The target is the HicB-like antitoxin of toxin-antitoxin system domain-containing protein, from bacteria.

Target sequence: MTNYLYPAIFTLESNGSYFVKFPDIEGCYTQGDNLHDAYEMAQDVLCLRLYDLEESKEIIPSPSSPDSIKPEHGSFVTLISADTLEYRKFNDNKAIKKTLTIPQWLNIMAEREGINFSQVLQSALKDQLGIQ

Starting minibinder sequence: SARAEKLVRIFKNISERLAAAEDKDDLAIFVELFIMKFGDELSEDDVDEMERILRRIGEASPELREIFERAIEKVRSR

Predicted starting complex, target first:
């Protein structure tokens, strides 16, 4: 399952920012400078946490019904959607270092041709994974 | 960067809020997840600021202090 919908509690702070808590998901909090920013940050952190749970194969908590949540004065409940597959396509492109070894003769030949090792590796991985 | 500055600000505000509410389990999970997910986007100065925040919070709880030290060690060793 890659499509999720969870209730979040938004609390308006005195400086106009919003504090966001996901009551069903431990440690899942964020903040935004305004309502629009808080919504985007909420979706981002929800996707990150669900992605982490998917990758670690941990149990993903069931979402509460929004009407079972009684927010304090100054707070409101809204539903935040997350698509971890779409998230991966657009947000999981951060470069990480991989330390690899290859035969010296191959390294010399590739360097002479001006081959970009990172690009070749990425293309080969995408081909093996069946993605573009 | 502006994004890194925003992330550190969020980290500070939420960590202090959870510490004030004495939500120790939630705070520990939040800190570990935040560092694990965003640590690569943070400069050494950003991590130093996060460490200062966590040391202040951890003074009241040896259990949290140990968790926080491990989390900071992980981000610095990446």

Every structure and outcome here is a computed prediction, and none comes from measurement.

## Trial 1: Binder position 26

Q: Does changing aspartate 26 to proline impair binding to the target?

A: Yes, predicted binding is impaired, so the starting design remains the running best. Asp26, in the binder's second helix, hydrogen-bonds to target Tyr29 and the backbone of target Gly27. Proline's side chain can form no such bonds and rests only against target Glu26. The lost bonds probably outweigh any relief from removing a negative charge beside that glutamate.

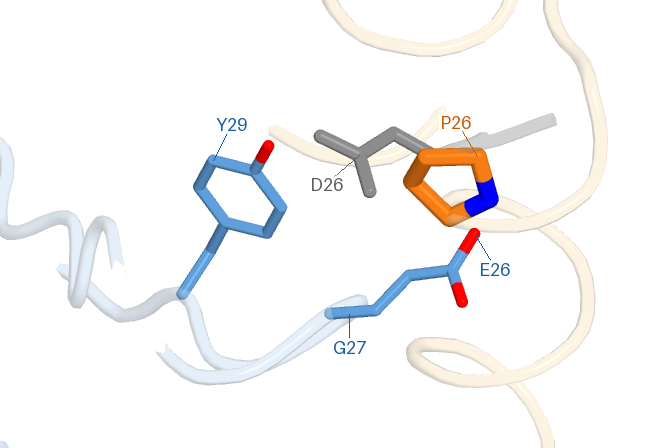
Binder aspartate 26 (gray) to proline (orange), with target Glu26, Gly27 and Tyr29 in blue. In every panel, a dashed line is a polar contact in that particular model; the text counts only contacts that most of the models share.

## Trial 2: Binder position 37

Q: If I change lysine 37 to glutamate, what happens to binding?

A: Predicted binding stays put, and the replacement is not kept. Lys37, in the second helix, lies against target Leu48 and forms a salt bridge with target Asp52. Glutamate still touches Leu48 but sets a like charge near Asp52, so the original bridge seems to contribute little.

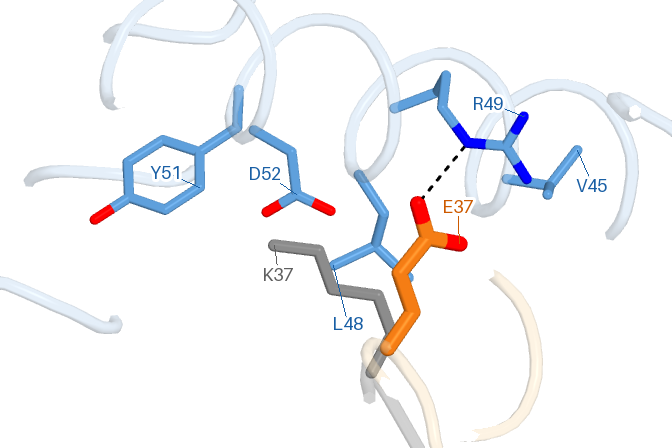
Binder lysine 37 to glutamate, with target Leu48, Arg49 and Asp52.

## Trial 3: Binder position 17

Q: Does changing arginine 17 to methionine weaken the interaction?

A: Yes, the modelled interaction weakens greatly, and arginine stays. From the first helix, Arg17 pairs with target Glu13 and leans on target Phe19. Methionine preserves the Phe19 contact, but the salt bridge disappears and the binder shifts on the target. The charge pair may help fix the binder's placement.

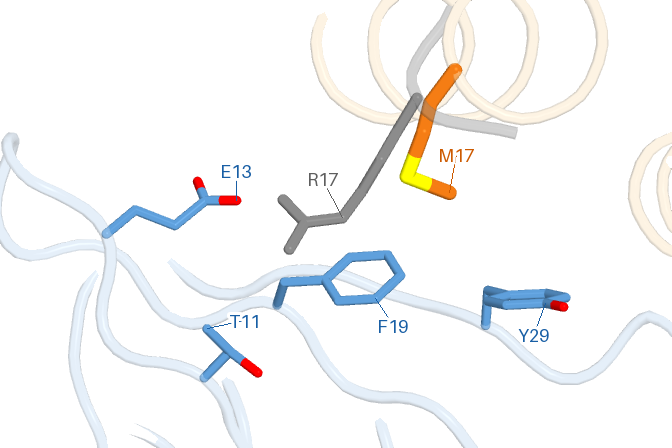
Binder arginine 17 to methionine, with target Glu13, Phe19 and Tyr29.

## Trial 4: Binder position 33

Q: Would changing leucine 33 to aspartate likely compromise the binder's hold?

A: Unlikely; the predicted hold is about the same, and leucine is retained. Leu33, in the second helix, sits against target Arg49. Aspartate gives up that contact and lies near the like charge of target Asp52. Both changes look unfavorable, so the contacts do not explain the tolerance.

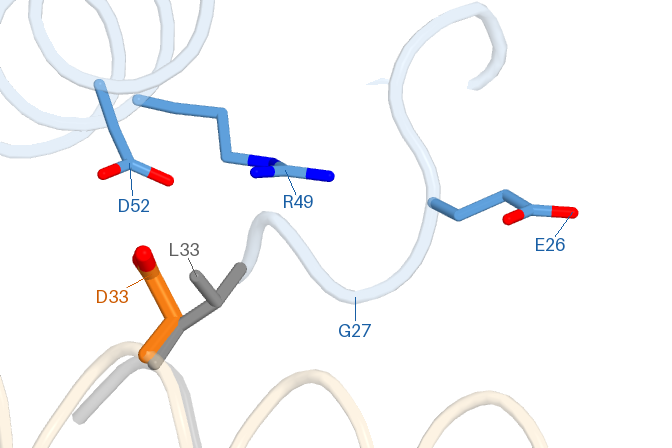
Binder leucine 33 to aspartate, with target Arg49 and Asp52.

## Trial 5: Binder positions 23 and 77

Q: Do aspartate 23 to leucine and serine 77 to glycine together impair binding?

A: No, they improve predicted binding, and both enter the running best. Asp23, in a loop, has no lasting contact with the target, whereas leucine just grazes target Tyr29. Position 77, in the fourth helix, stays off the interface. Removing a negative charge near an acidic part of the target might help, but neither replacement can be credited alone.

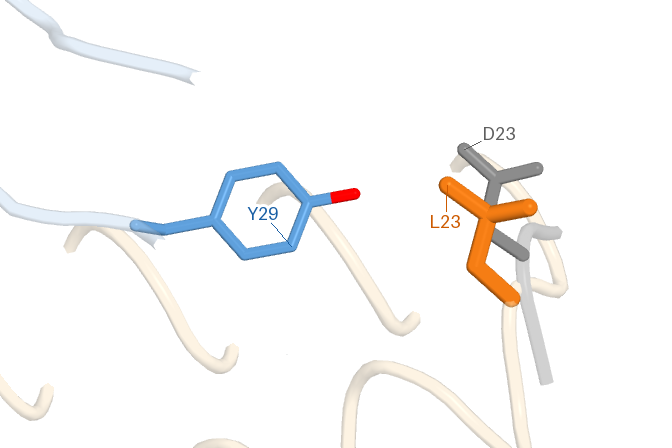
Binder aspartate 23 to leucine, with target Tyr29.

## Trial 6: Binder position 26

Q: Suppose I change aspartate 26 to asparagine. What happens to binding?

A: Computed binding hardly moves, and aspartate stays. Asparagine is similar in size, keeps the hydrogen bond to target Tyr29 and also bonds to the backbone of target Gly27. It removes the like charge beside target Glu26 with no evident gain, suggesting that shape and hydrogen bonding matter more here than charge.

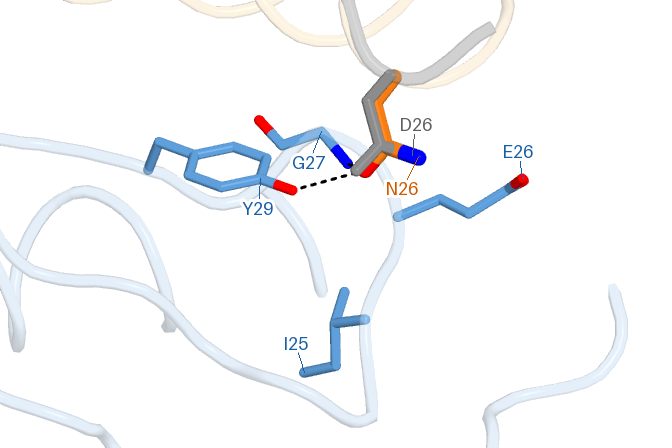
Binder aspartate 26 to asparagine, with target Glu26, Gly27 and Tyr29.

## Trial 7: Binder position 37

Q: Does changing lysine 37 to arginine weaken the interaction?

A: No, the interaction is predicted to tighten, and Arg37 is carried forward. In the running best, Lys37 touches target Asp44 and Leu48 without a salt bridge. Arginine keeps those contacts and adds a bridge to Asp44. Its broad guanidinium group probably reaches that carboxylate more readily than lysine's amine does.

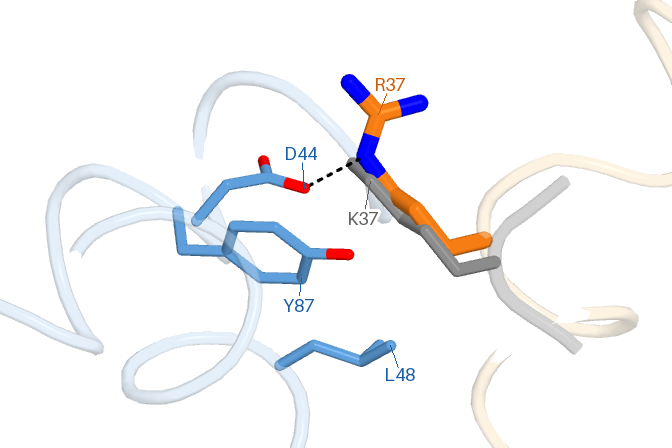
Binder lysine 37 to arginine, with target Asp44, Leu48 and Tyr87.

## Trial 8: Binder position 67

Q: Would changing isoleucine 67 to valine likely compromise the hold?

A: Unlikely; the modelled hold stays much the same, and the running best is unchanged. Neither side chain engages the target from this site in the fourth helix, and the binder appears to tolerate the slightly smaller hydrophobic residue.

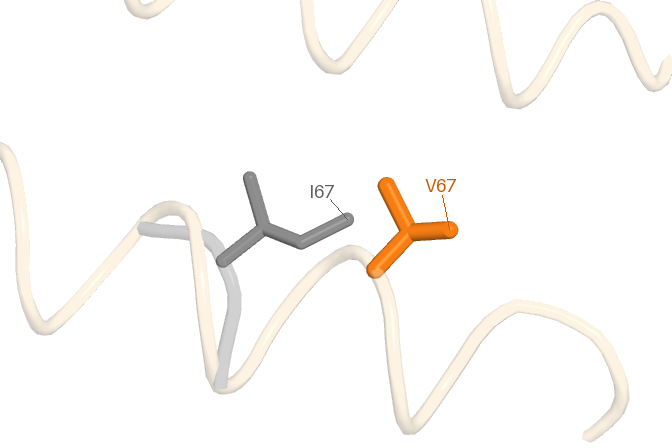
Binder isoleucine 67 to valine, with the old binder laid onto the new pose and no target residue close enough to draw.

## Trial 9: Binder positions 18 and 37

Q: Do leucine 18 to glutamate and arginine 37 to glutamate together impair binding?

A: Yes, predicted binding is severely impaired, and both are dropped. Leu18, in the first helix, rests on target Tyr29, while Arg37 bridges to target Asp44. The variant cannot be placed reliably, so its contacts are unknown. Putting acids against an aromatic ring and beside an aspartate could both be costly, but their effects cannot be separated.

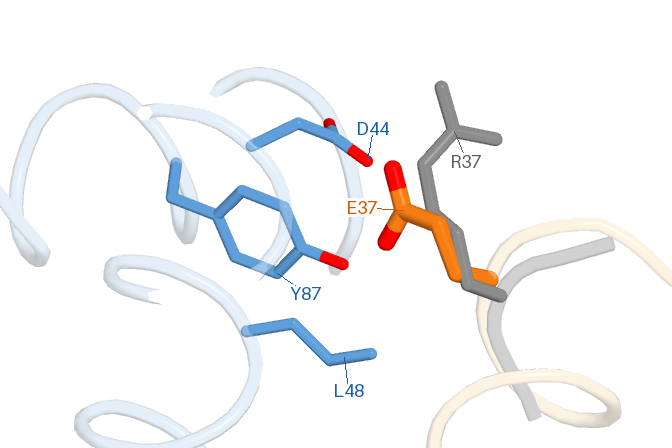
Binder arginine 37 to glutamate, with the variant laid onto the earlier design's pose beside target Asp44, Leu48 and Tyr87.

## Trial 10: Binder position 26

Q: What happens to binding if I change aspartate 26 to arginine?

A: Predicted binding decreases, so aspartate remains. A positive charge might seem suited to target Glu26, yet arginine only lies against it and target Tyr29, forming no salt bridge. The hydrogen bond to Tyr29 is lost, a likely reason for the decline, and binder Met36 also loses touch with target Leu48.

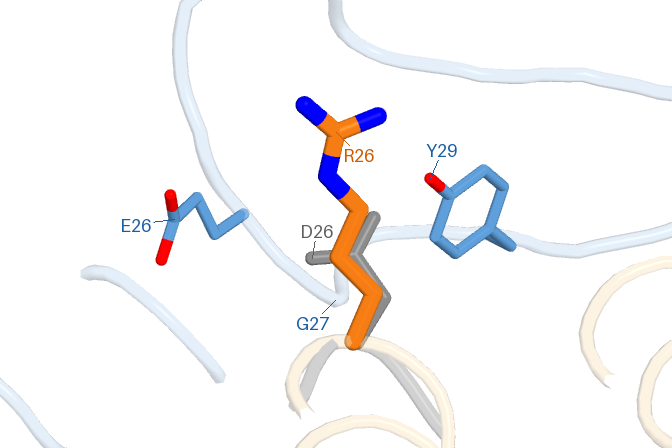
Binder aspartate 26 to arginine, with target Glu26, Gly27 and Tyr29.

## Trial 11: Binder positions 17 and 33

Q: Do arginine 17 to valine and leucine 33 to arginine together weaken the interaction?

A: Yes, the computed interaction is far weaker, and neither is kept. In the running best, Arg17 engages target Glu13 and Phe19, and Leu33 touches target Leu48, Arg49 and Asp52. No trustworthy arrangement emerges for the variant. Valine cannot supply the salt bridge to Glu13, and Arg33 might be repelled by Arg49, but either replacement could contribute.

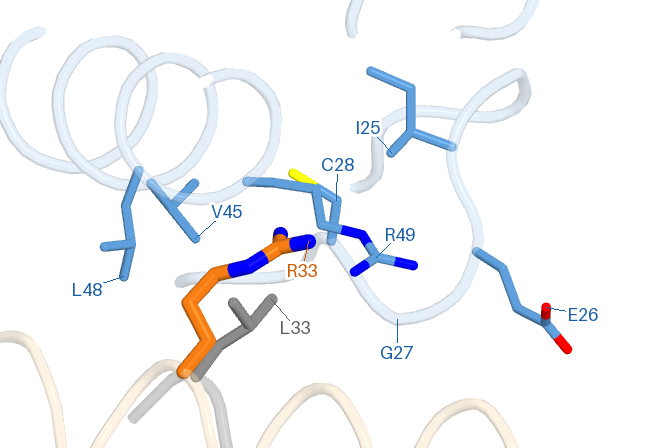
Binder leucine 33 to arginine, with the variant laid onto the earlier design's pose beside target Glu26, Leu48 and Arg49.

## Trial 12: Binder position 26

Q: Would changing aspartate 26 to phenylalanine likely compromise the hold?

A: Yes, the hold is expected to suffer greatly, and the replacement is discarded. Phenylalanine touches target Tyr29 but cannot hydrogen-bond to it. Nearby, binder Ile29 trades target Glu26 for target Arg49, and binder Phe30 loses contact with Tyr29. The bulky ring may therefore disturb its neighbors as well.

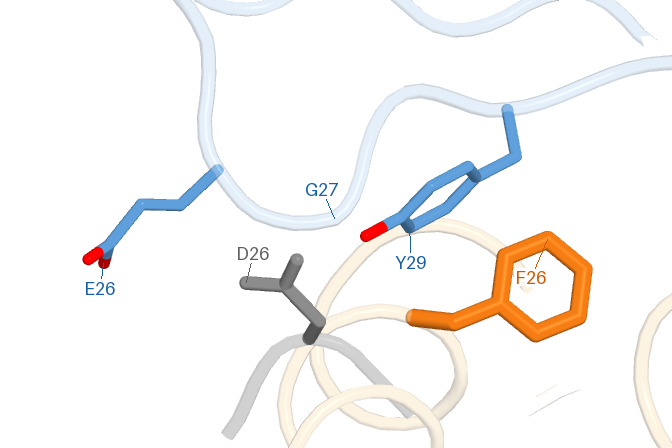
Binder aspartate 26 to phenylalanine, with target Glu26, Gly27 and Tyr29.

## Trial 13: Binder positions 14 and 26

Q: Do isoleucine 14 to threonine and aspartate 26 to leucine together impair binding?

A: Yes, predicted binding falls sharply, and the running best stands. Ile14, in the first helix, nestles against target strand residues Phe19, Tyr29 and Thr30. Threonine is smaller and more polar, while leucine cannot reproduce the hydrogen bond from Asp26 to Tyr29. Both could loosen the same patch, though the variant's placement is too uncertain to show this.

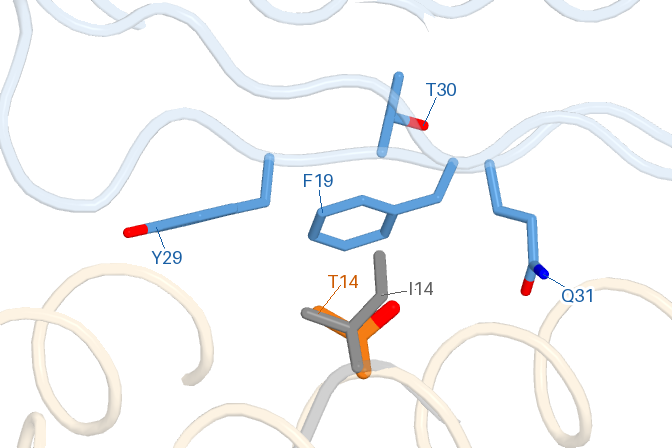
Binder isoleucine 14 to threonine, with the variant laid onto the earlier design's pose beside target Phe19, Tyr29 and Thr30.

## Trial 14: Binder positions 6 and 17

Q: Suppose I introduce lysine 6 to arginine along with arginine 17 to leucine. What happens to binding?

A: Modelled binding decreases, and neither goes forward. Lys6, in the first helix, touches target Asp33 and bridges to target Asp37, whereas arginine bridges to both. Leu17 keeps contact with target Phe19 but loses the bridge to target Glu13. Given the methionine result in trial 3, that loss is a plausible cause, although Arg6 is not tested alone.

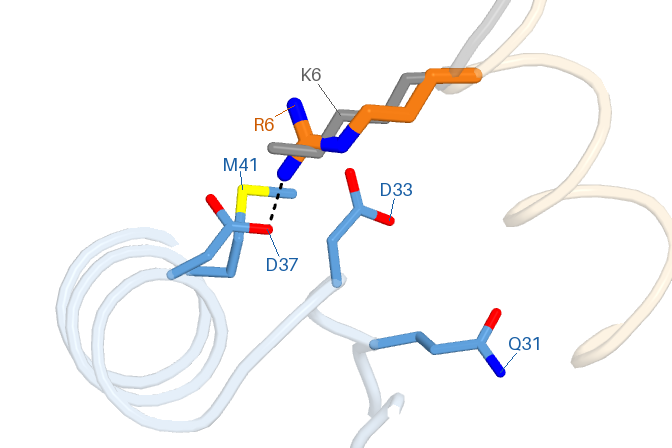
Binder lysine 6 to arginine, with target Asp33, Asp37 and Met41.

## Trial 15: Binder position 26

Q: Does changing aspartate 26 to tyrosine weaken the interaction?

A: Yes, it weakens the predicted interaction, and aspartate is retained. The new ring lies against target Glu26 and Tyr29, but its hydroxyl does not recreate the hydrogen bond to Tyr29. Binder Met36 also parts from target Leu48. A polar group apparently helps here only when held at the right distance.

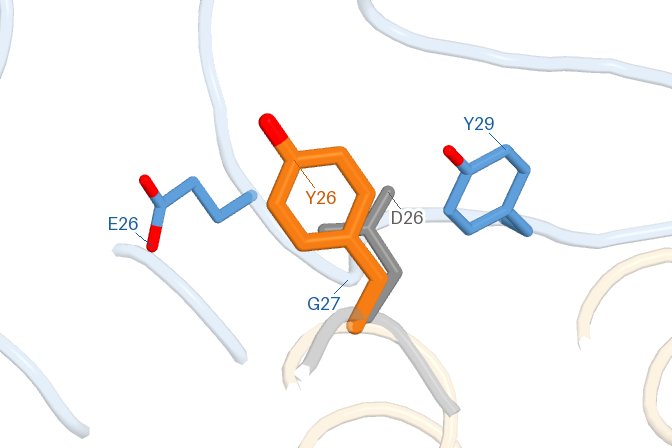
Binder aspartate 26 to tyrosine, with target Glu26, Gly27 and Tyr29.

## Trial 16: Binder position 68

Q: Would changing phenylalanine 68 to threonine likely compromise the hold?

A: Unlikely; the hold is predicted to tighten, and Thr68 joins the running best. Neither residue makes a lasting target contact from this site in the fourth helix, and elsewhere binder Phe30 loses contact with target Tyr29. The contacts do not explain the gain, though the binder's helices may settle differently.

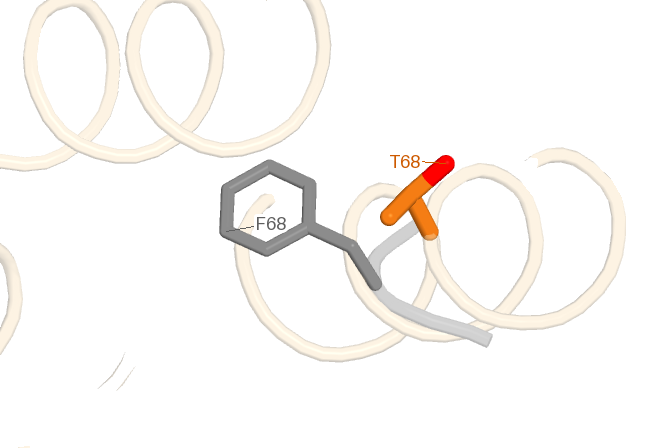
Binder phenylalanine 68 to threonine, with the old binder laid onto the new pose and no target residue close enough to draw.

## Trial 17: Binder positions 25 and 48

Q: Do aspartate 25 to serine and aspartate 48 to arginine together impair binding?

A: No; predicted binding is left about the same, and neither is adopted. Asp25, in the second helix, sits near the like charge of target Glu26, and serine offers a hydrogen bond instead. Binder position 48, in the third helix, stays off the interface. The more agreeable local chemistry brings no clear benefit in this pairing.

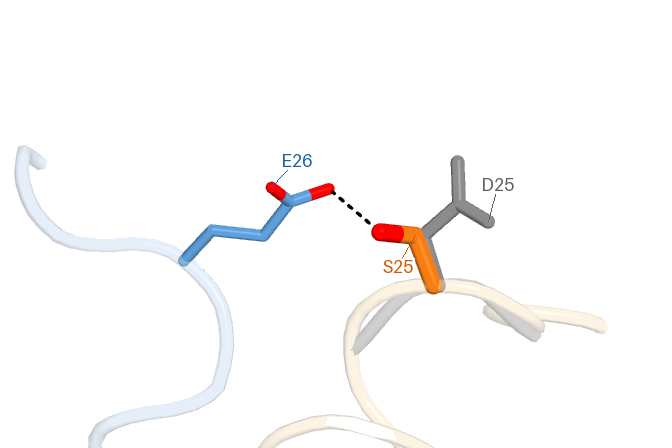
Binder aspartate 25 to serine, with target Glu26.

## What the target wants

The best design overall carries aspartate 23 to leucine, lysine 37 to arginine, phenylalanine 68 to threonine and serine 77 to glycine. It ranks far above the start in predicted binding, and its interface is modelled with confidence.

Final binder sequence: SARAEKLVRIFKNISERLAAAELKDDLAIFVELFIMRFGDELSEDDVDEMERILRRIGEASPELREITERAIEKVRGR

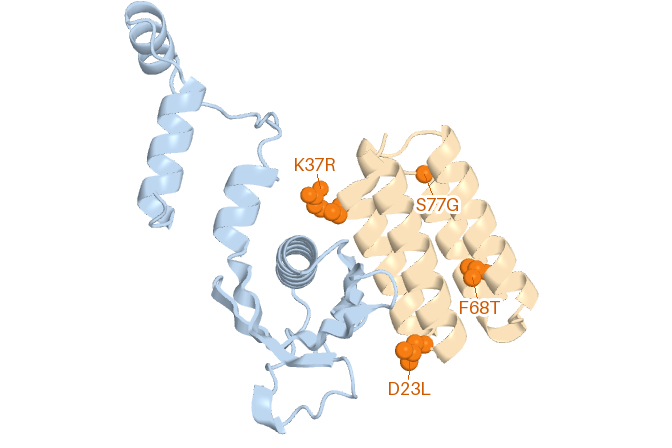
The whole final complex, with the target pale blue, the binder pale orange and side chains that differ from the start as orange spheres.

Along the binder's first helix, the predictions favor arginine at position 17, where it meets target Glu13 and Phe19. Hydrophobic Ile14 and Leu18 cover the patch around target Tyr29, although the evidence for keeping them comes only from paired replacements. Binder Lys6 and Arg9 pair with target Asp37 and Asp33, respectively, and binder Ile10 and Asn13 meet target Gln31.

On the second helix, the predictions favor a short hydrogen-bonding side chain at position 26, either aspartate or asparagine, facing target Gly27 and Tyr29. At position 37 they prefer arginine, which reaches target Asp44 while resting on target Leu48. Binder Ile29, Leu33 and Met36 add packing, though position 33 tolerates aspartate. Sites away from the interface, such as binder position 68, can matter too.

The predictions argue against proline, arginine or aromatic rings at binder position 26, against hydrophobic substitutes for binder Arg17 and, more tentatively, against polar or charged side chains at binder positions 14 and 18.